The target was a salivary secreted peptide from the silkworm, Bombyx mori: MKLILFVLAVTAVVSANEEANVKSSRRSELNLGFISFQDRLLLRRYVTRTSSSTSWSYFFWHQEPFGTRITAIRARESGISQSPTVRVFSGGVGFNTVNIEFRNAPGRGYRYQLEIWGR

The starting design was a minibinder of 93 residues: SSKVRVTISEKGGMFSFQIEIEPEGILVYFTAYSPKQARKNAKVLKKIIKKKVKDSKEILKEVRDEFEKAKKKVKSKKAKEAVEAIIEELEKE

Predicted structure:
């Protein structure tokens, strides 16, 4: 069973600080790069998965035109934490593309707000 | 042995592709608006499979075969071209 909930919203989010505030060595959240006044929100999307008994890796692919460079990536768990993992599989800050791997813990799911910023 | 499922849909000029691989627990979802973009997505799909799946050559072959089956269900010419581009890319290597 898959359930991917996509919500597009335009929000101005200015948060520059937190490679140091990625709280968990388990990497349940992404806080990569910096958002400057020249950056714009390229994508805002909720990424969710209902619980399942086994872990699944969900690979999310985002691509911008070649001239656009990703400058920041934020993946923040919303709601009750379910100890998922999230990581950049390829691309990311400095590139025009990113592939992000979301993985649920066995018996659990996840709910993330994903933002990608760039210029 | 692994089971591969490919689902293709088209809405408003956007093609959506979902690939599920069991028991490995891999789900890949991507969209494309053109055959060129679909080919780029197929390159990423190959990287995912090569890195995450033990028998990647066998699984890539099964994924390609599932795209061939799914292509028969796709009716628009543009969607068929996108699927053909994916299949061609998966045949490389």
């Amino acid at each position: 069973m898959k359930l991917i909930l996509f919500v597009l919203a335009v929000t101005a989010v200015v948060s520059a600080n937190e490679e140091a505030n990625v709280k968990s060595s388990r990497r349940s959240e992404l806080n990569l790069g910096f958002i400057s006044f020249q950056d714009r929100l390229l994508l805002r999307r909720y990424v969710t998965r209902t619980s399942s008994s086994t872990s699944w890796s969900y690979f999310f692919w985002h691509q911008e035109p070649f001239g656009t460079r990703i400058t920041a990536i934020r993946a923040r768990e919303s709601g009750i934490s379910q100890s998922p993992t999230v990581r950049v599989f390829s691309g990311g800050v400095g590139f025009n593309t990113v592939n992000i791997e979301f993985r649920n813990a066995p018996g659990r799911g996840y709910r993330y707000q994903l933002e990608i910023w760039g210029r | 042995s692994s089971k591969v499922r490919v689902t293709i849909s088209e809405k408003g000029g956007m093609f959506s592709f979902q690939i599920e691989i069991e028991p490995e627990g891999i789900l890949v979802y991507f969209t494309a608006y053109s055959p060129k973009q679909a080919r780029k997505n197929a390159k990423v799909l190959k990287k995912i499979i090569k890195k995450k799946v033990k028998d990647s050559k066998e699984i890539l072959k099964e994924v390609r075969d599932e795209f061939e089956k799914a292509k028969k269900k796709v009716k628009s010419k543009k969607a068929k071209e996108a699927v053909e581009a994916i299949i061609e890319e998966l045949e490389k290597e």

The site lay along the edge and across one face of a target β-sheet. The binder's third strand paired with that edge through backbone hydrogen bonds to target Ser57 and Phe59, and its side chains met the target's aromatic residues Trp56, Tyr58, Phe59 and Trp61. The binder's first helix also covered Phe59 and Trp61, reaching on toward target Arg87, Phe89, Asn99 and Glu101. Every structure described here, and every gain, loss or lack of change, was estimated by computation rather than measured. Each trial altered the best design so far, called the parent, and was compared with it.

Trial 1 changed Glu22 to Met in the binder's second strand and Leu27 to Phe in its third, giving a far poorer predicted binder. Both original residues had rested against target Trp56, and Leu27 had also contacted Tyr58 while its backbone paired with Ser57 and Phe59. The variant could not be placed reliably on the target. A bulky ring may have crowded the strand junction, but the effects of the two substitutions could not be separated.

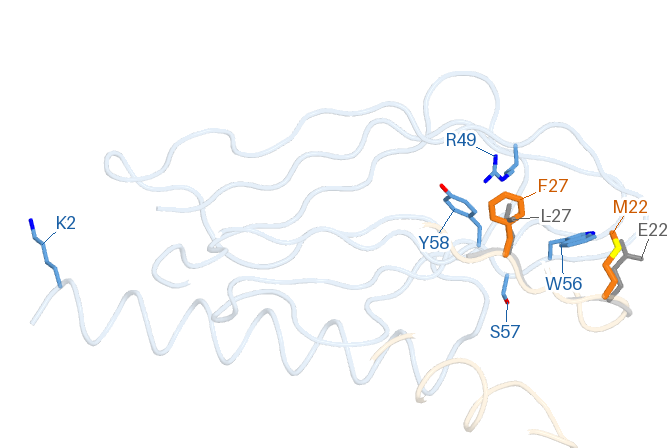
Leu27 to Phe and Glu22 to Met, with old side chains in gray, new ones in orange, and target residues including Trp56 and Tyr58 in blue. The close-ups each come from a single predicted structure, whose polar contacts are dashed; some don't hold up in repeat predictions, and the text doesn't count them.

Trial 2 combined Gln18 to Phe in the second strand with Lys47 to Glu in the first helix. Predicted binding was essentially unchanged, and the parent was kept. Position 18 made no lasting contact in either form. Glu47 lay against target Phe89, which the lysine had only grazed, but the closer contact brought no evident benefit.

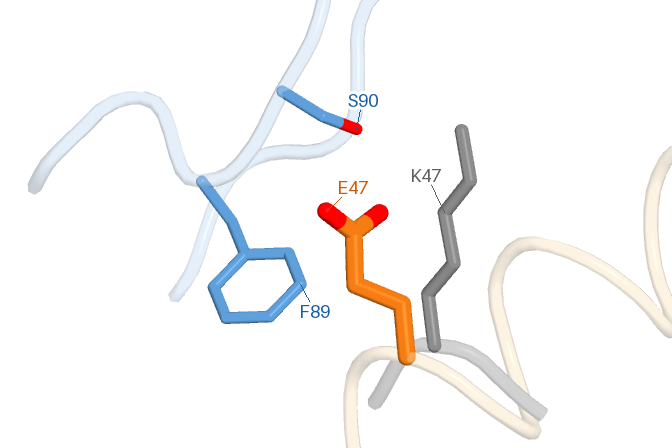
Lys47 to Glu beside target Phe89 and Ser90.

In trial 3, Leu27 to Met was also predicted to be neutral and was not retained. Methionine preserved the packing against target Trp56 and Tyr58 and the backbone pairing, although binder Asn41 lost its packing against target Trp61. A flexible hydrophobic chain could apparently stand in for leucine.

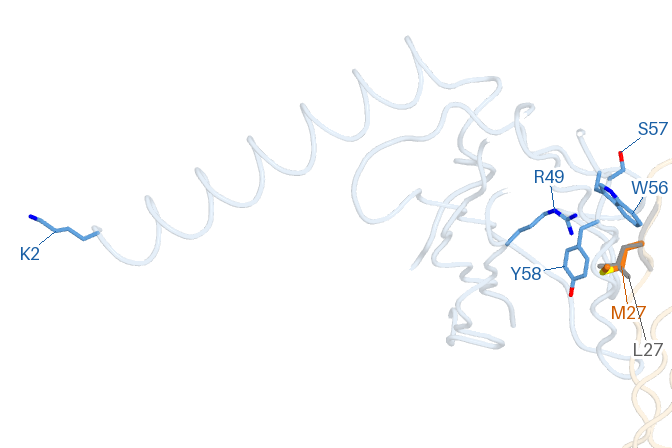
Leu27 to Met near target Trp56, Ser57 and Tyr58.

Trial 4, Asn41 to Gln in the first helix, produced a better predicted binder, which became the parent. Asparagine had both packed against target Trp61 and hydrogen-bonded to it; glutamine kept only the packing. Its extra methylene may have let it lie more comfortably against the indole ring, outweighing the lost bond.

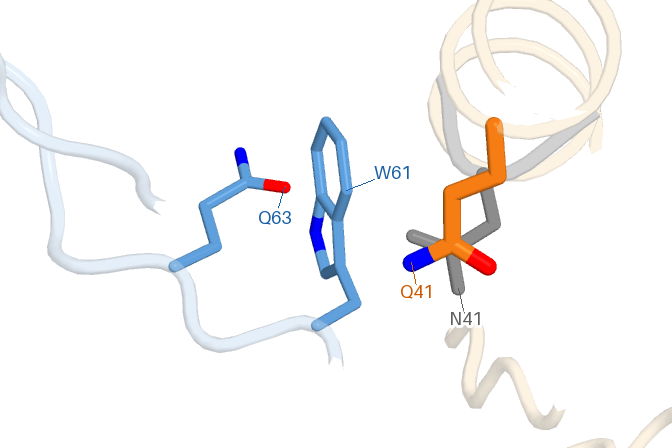
Asn41 to Gln with target Trp61 and Gln63.

Trial 5 changed Ile26 to Gly in the third strand, and the predicted loss was large. Isoleucine had sat against target Phe59, whereas glycine only brushed Tyr58 and Phe59, and the binder settled in a different position. Glycine offers no side chain for packing and makes a backbone more flexible, so both effects probably contributed.

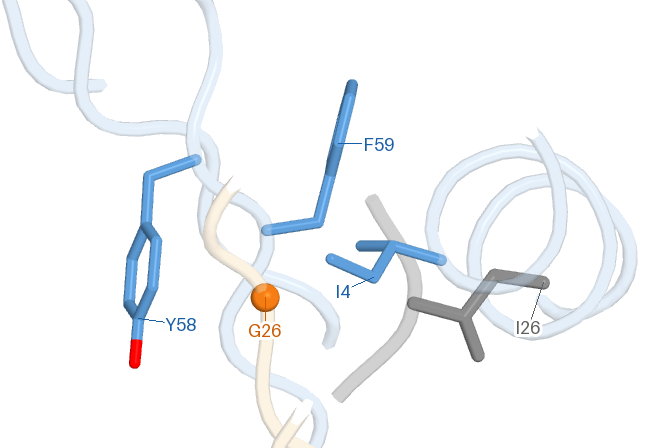
Ile26 to Gly near target Tyr58 and Phe59, with the old binder superimposed on the new placement.

In trial 6, Lys47 to Trp made the design less likely to bind, by the model. The parent's lysine contacted target Phe89. Tryptophan kept that contact and reached Ser90, while binder Lys52 also came against Phe89. These added contacts did not explain the loss, but they showed that touching more of the target need not help.

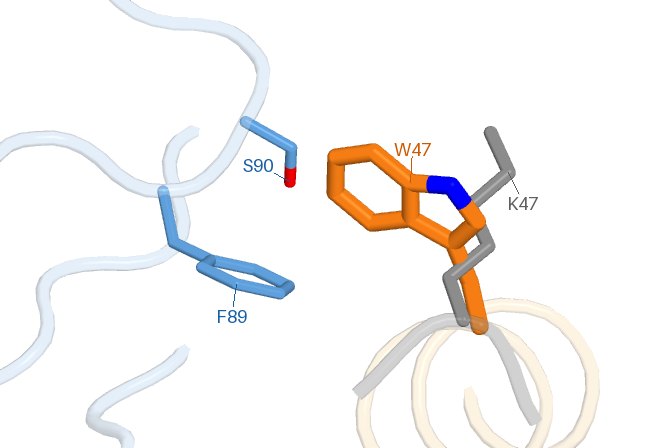
Lys47 to Trp beside target Phe89 and Ser90.

Trial 7 paired Gly25 to Trp in the third strand with Lys52 to Leu in the first helix, and was predicted to diminish binding greatly. Gly25 had made a backbone hydrogen bond to target Ser57, and Lys52 had lain against Phe59 and formed a salt bridge with Glu101. No dependable complex emerged for the variant. Leucine cannot form that bridge, and tryptophan may have obstructed the strand pairing; either or both could have been responsible.

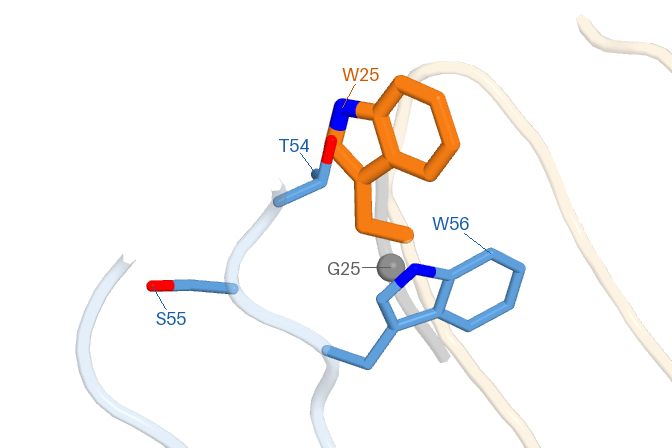
Gly25 to Trp near target Thr54, Ser55 and Trp56.

Trial 8, Tyr29 to Arg in the third strand, gave a predicted gain and was carried forward alongside Gln41. Tyrosine had packed against target Tyr58, yet arginine made only glancing contact with Tyr58 and Phe59 in this model. The contacts offered no clear reason for the improvement, though an aromatic ring was evidently not required here.

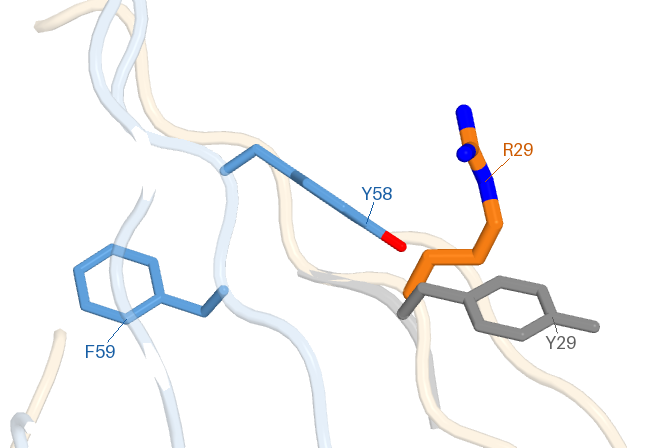
Tyr29 to Arg with target Tyr58 and Phe59.

Trial 9 introduced Thr31 to Ala in the third strand and Lys51 to Glu in the first helix. Together they were predicted to boost binding, and both entered the parent. Lys51 had held a positive charge near target Arg87; glutamate turned that likely repulsion into a salt bridge while still resting against Phe89. Ala31 gave up a marginal contact with target Trp61, and binder Lys52 now lay near the similarly charged target Arg103. The charge reversal was the more plausible source of the gain, but it was not tested alone.

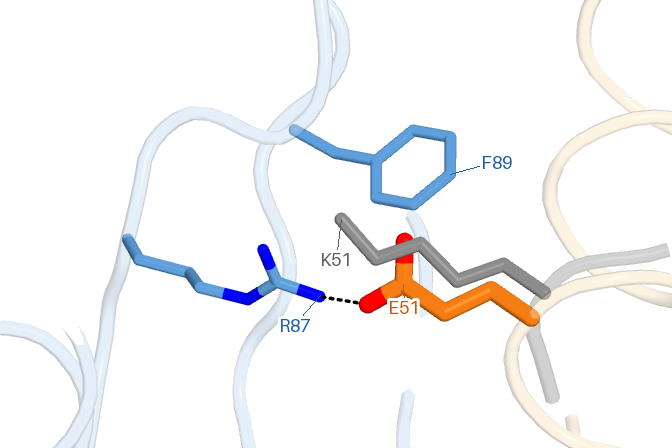
Lys51 to Glu beside target Arg87 and Phe89.

In trial 10, Phe30 to Leu in the third strand and Lys52 to Asn yielded a much poorer predicted binder. Phe30 had packed against target Trp61, which leucine scarcely reached. Lys52 had hydrogen-bonded to target Ser57, lain along Phe59 and bridged to Glu101, whereas the short, neutral asparagine made only faint contacts. Binder Val44 also lost its hold on target Phe89 and Asn99, and the bridge from binder Glu51 to target Arg87 disappeared. Shortening both side chains seemed to loosen the wider interface.

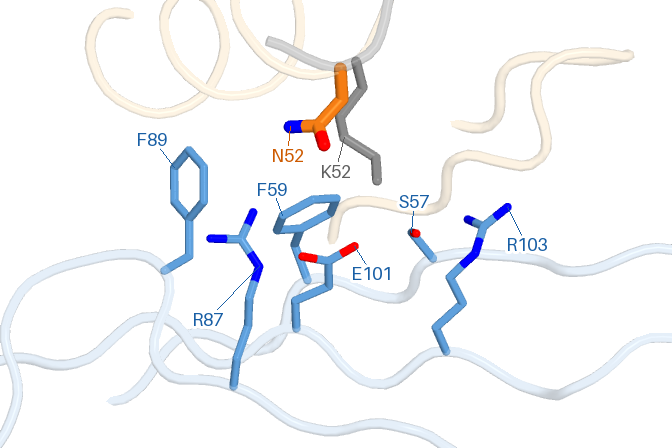
Lys52 to Asn among target Ser57, Phe59, Arg87, Phe89, Glu101 and Arg103.

Trial 11 changed Asp65 to Glu in the second helix and Glu84 to Gln in the third, with no appreciable predicted effect. Neither position engaged the target consistently before or after, and the parent stood.

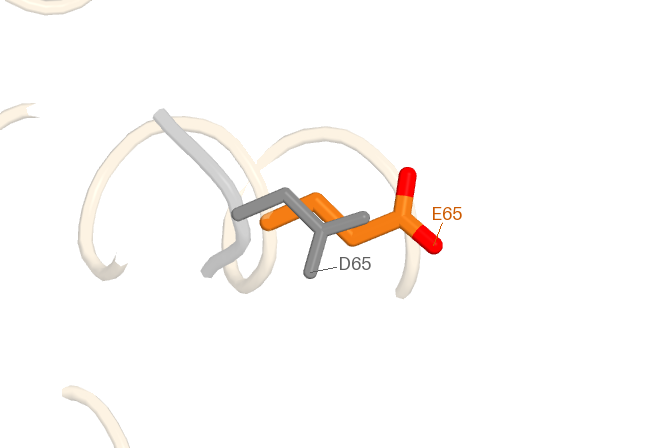
Asp65 to Glu, with no target residue near enough to be shown.

Trial 12, Val28 to Leu in the third strand, left the design far less likely to bind, by the model. Both residues packed against target Phe59, so the contacts alone did not account for this. Valine branches at its β-carbon and favors strands, and the longer leucine may have fitted poorly in a tight space. Even a conservative substitution could thus be costly.

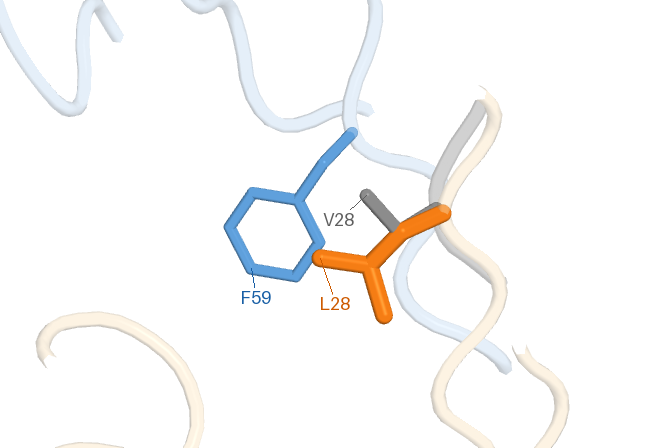
Val28 to Leu next to target Phe59.

Trial 13 combined Ser1 to Asp, at the binder's amino terminus, with Lys47 to Glu. Predicted binding held level, and neither was adopted. Residue 1 had no stable target partner, and Glu47 met target Phe89 as lysine had, probably through the methylene groups common to both side chains.

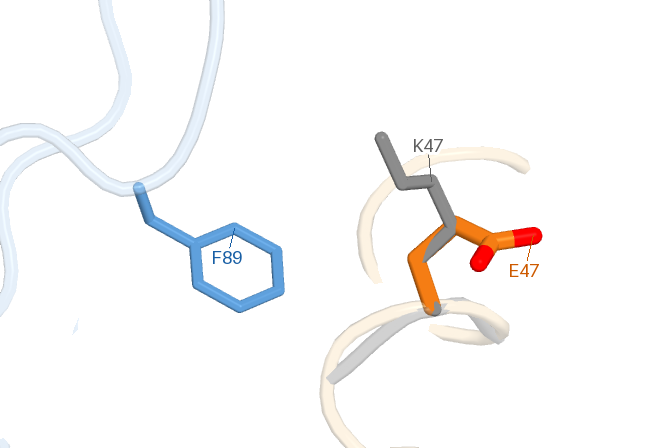
Lys47 to Glu next to target Phe89.

Trial 14 changed Leu27 to Glu and, in the first helix, Val44 to Gly, causing a large predicted loss. Glu27 kept leucine's contacts and added a salt bridge to target Arg49. However, valine's packing against target Trp61, Phe89 and Asn99 dwindled to a light touch on Trp61. Binder Arg29, which in this parent packed against target Tyr58 and made a backbone hydrogen bond to Phe59, lost both interactions. A cavity and a less stable helix at Gly44 were plausible causes, although placing a charge beside aromatic rings at position 27 may also have hurt.

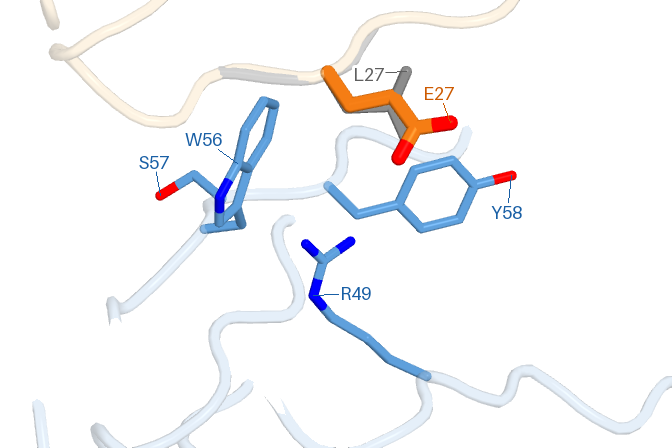
Leu27 to Glu with target Arg49, Trp56, Ser57 and Tyr58.

In trial 15, Glu93 to Gln was neither a predicted gain nor a predicted loss, and the parent remained. This carboxy-terminal residue formed no persistent target contact, with or without its charge.

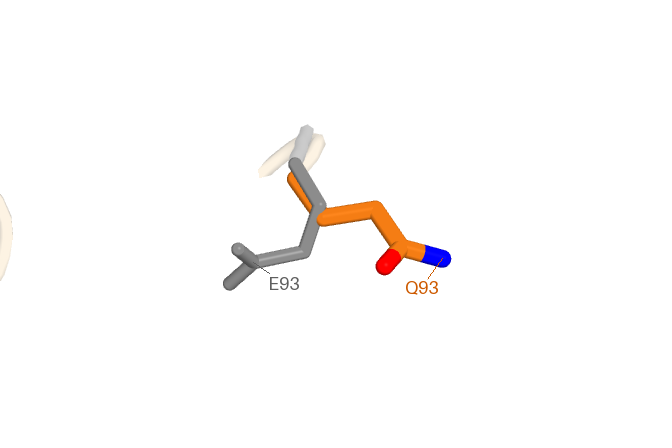
Glu93 to Gln, with no target residue within drawing distance.

Trial 16 tested Glu84 to Gln alone, and the model found it about as likely to bind as the parent, which was kept. As in trial 11, neither the acid nor the amide had a regular partner on the target.

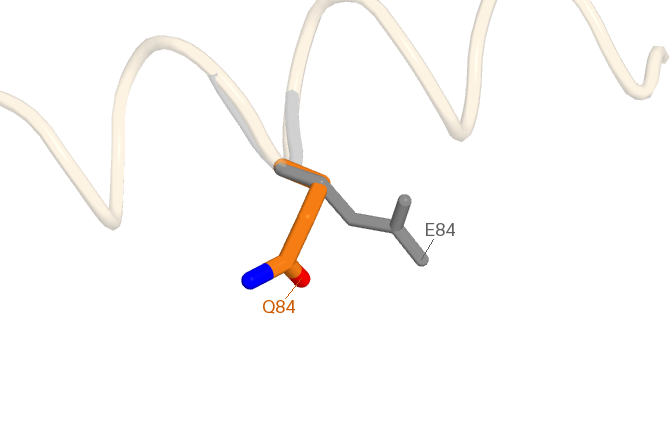
Glu84 to Gln, with the old binder superimposed on the new placement and no target residue close enough to appear.

Trial 17 changed Ile26 to Thr and Leu27 to Ile, giving a poorer predicted binder. Thr26 still met target Phe59, Ile27 retained the packing against Trp56 and Tyr58 and the strand pairing, and binder Arg29 gained a backbone hydrogen bond to target Trp61. No missing contact explained the result. The smaller, more polar threonine may have covered Phe59 less well, or the altered branching at position 27 may have worsened the fit.

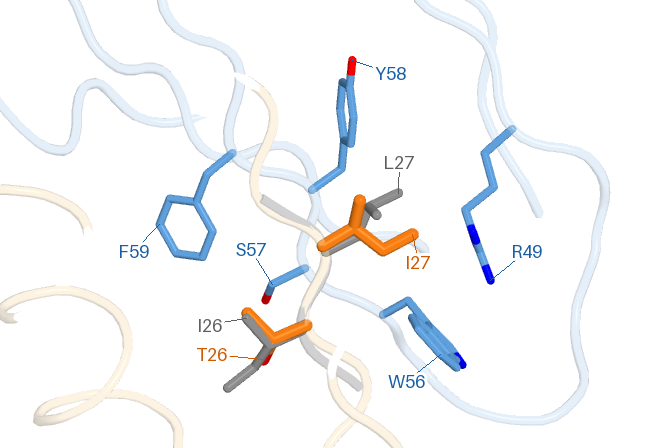
Leu27 to Ile and Ile26 to Thr along target Trp56, Ser57, Tyr58 and Phe59.

Trial 18 tested Lys47 to Glu alone. Predicted binding stayed about the same, and lysine was retained. Either residue lay against target Phe89, suggesting that the sign of the charge mattered little here.

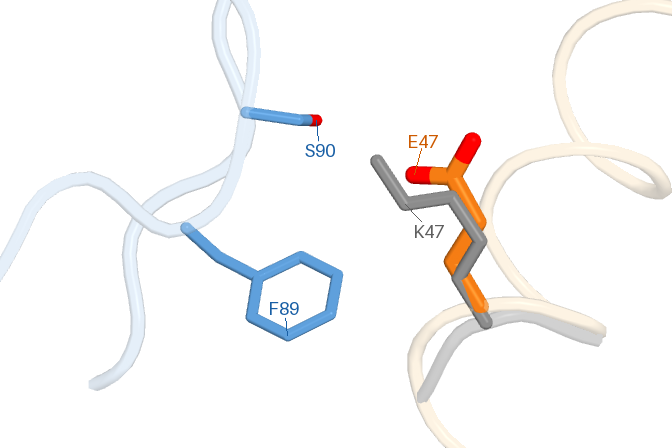
Lys47 to Glu with target Phe89 and Ser90.

The best design overall was the product of trial 9, carrying Tyr29 to Arg, Thr31 to Ala, Asn41 to Gln and Lys51 to Glu. It was a far better predicted binder than the starting design, and its interface was modelled with confidence.

Its sequence was: SSKVRVTISEKGGMFSFQIEIEPEGILVRFAAYSPKQARKQAKVLKKIIKEKVKDSKEILKEVRDEFEKAKKKVKSKKAKEAVEAIIEELEKE

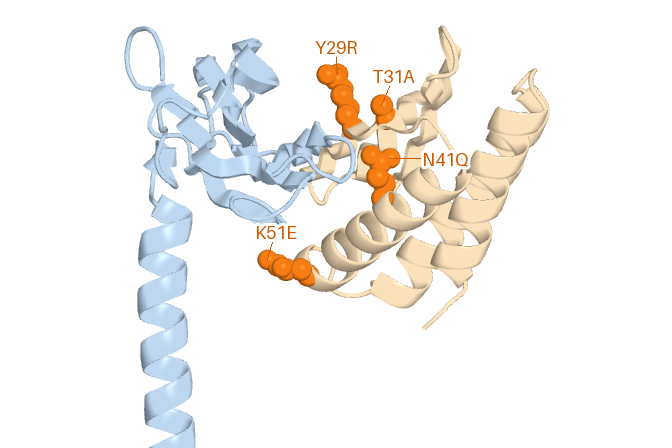
The whole final complex, with the target in pale blue, the binder in pale orange and the side chains that differ from the start as orange spheres.

The predictions favored a binder whose strand paired with target Ser57 and Phe59 and presented closely fitting side chains to the surrounding aromatic rings. On the binder, this meant keeping glycine at 25, β-branched hydrophobic residues at 26 and 28 against target Phe59, leucine or methionine at 27 against Trp56 and Tyr58, and phenylalanine at 30 against Trp61. Arginine was preferred to tyrosine at 29.

In the binder's first helix, the favored arrangement placed glutamine at 41 against target Trp61, with hydrophobic Val44 and Ile48 covering the sheet face. Complementary charges completed it, with binder Glu51 facing target Arg87 and binder Lys52 facing target Glu101. The evidence for positions 25, 30, 44, 51 and 52 came from paired substitutions, and that for 48 from contacts alone.

The predictions argued against glycine at packing positions, leucine at 28 and tryptophan at 47, although position 47 accepted either lysine or glutamate. Substitutions outside the interface made little difference. Within it, the predictions appeared to favor preserving the fit against the target's aromatic residues over simply adding contacts.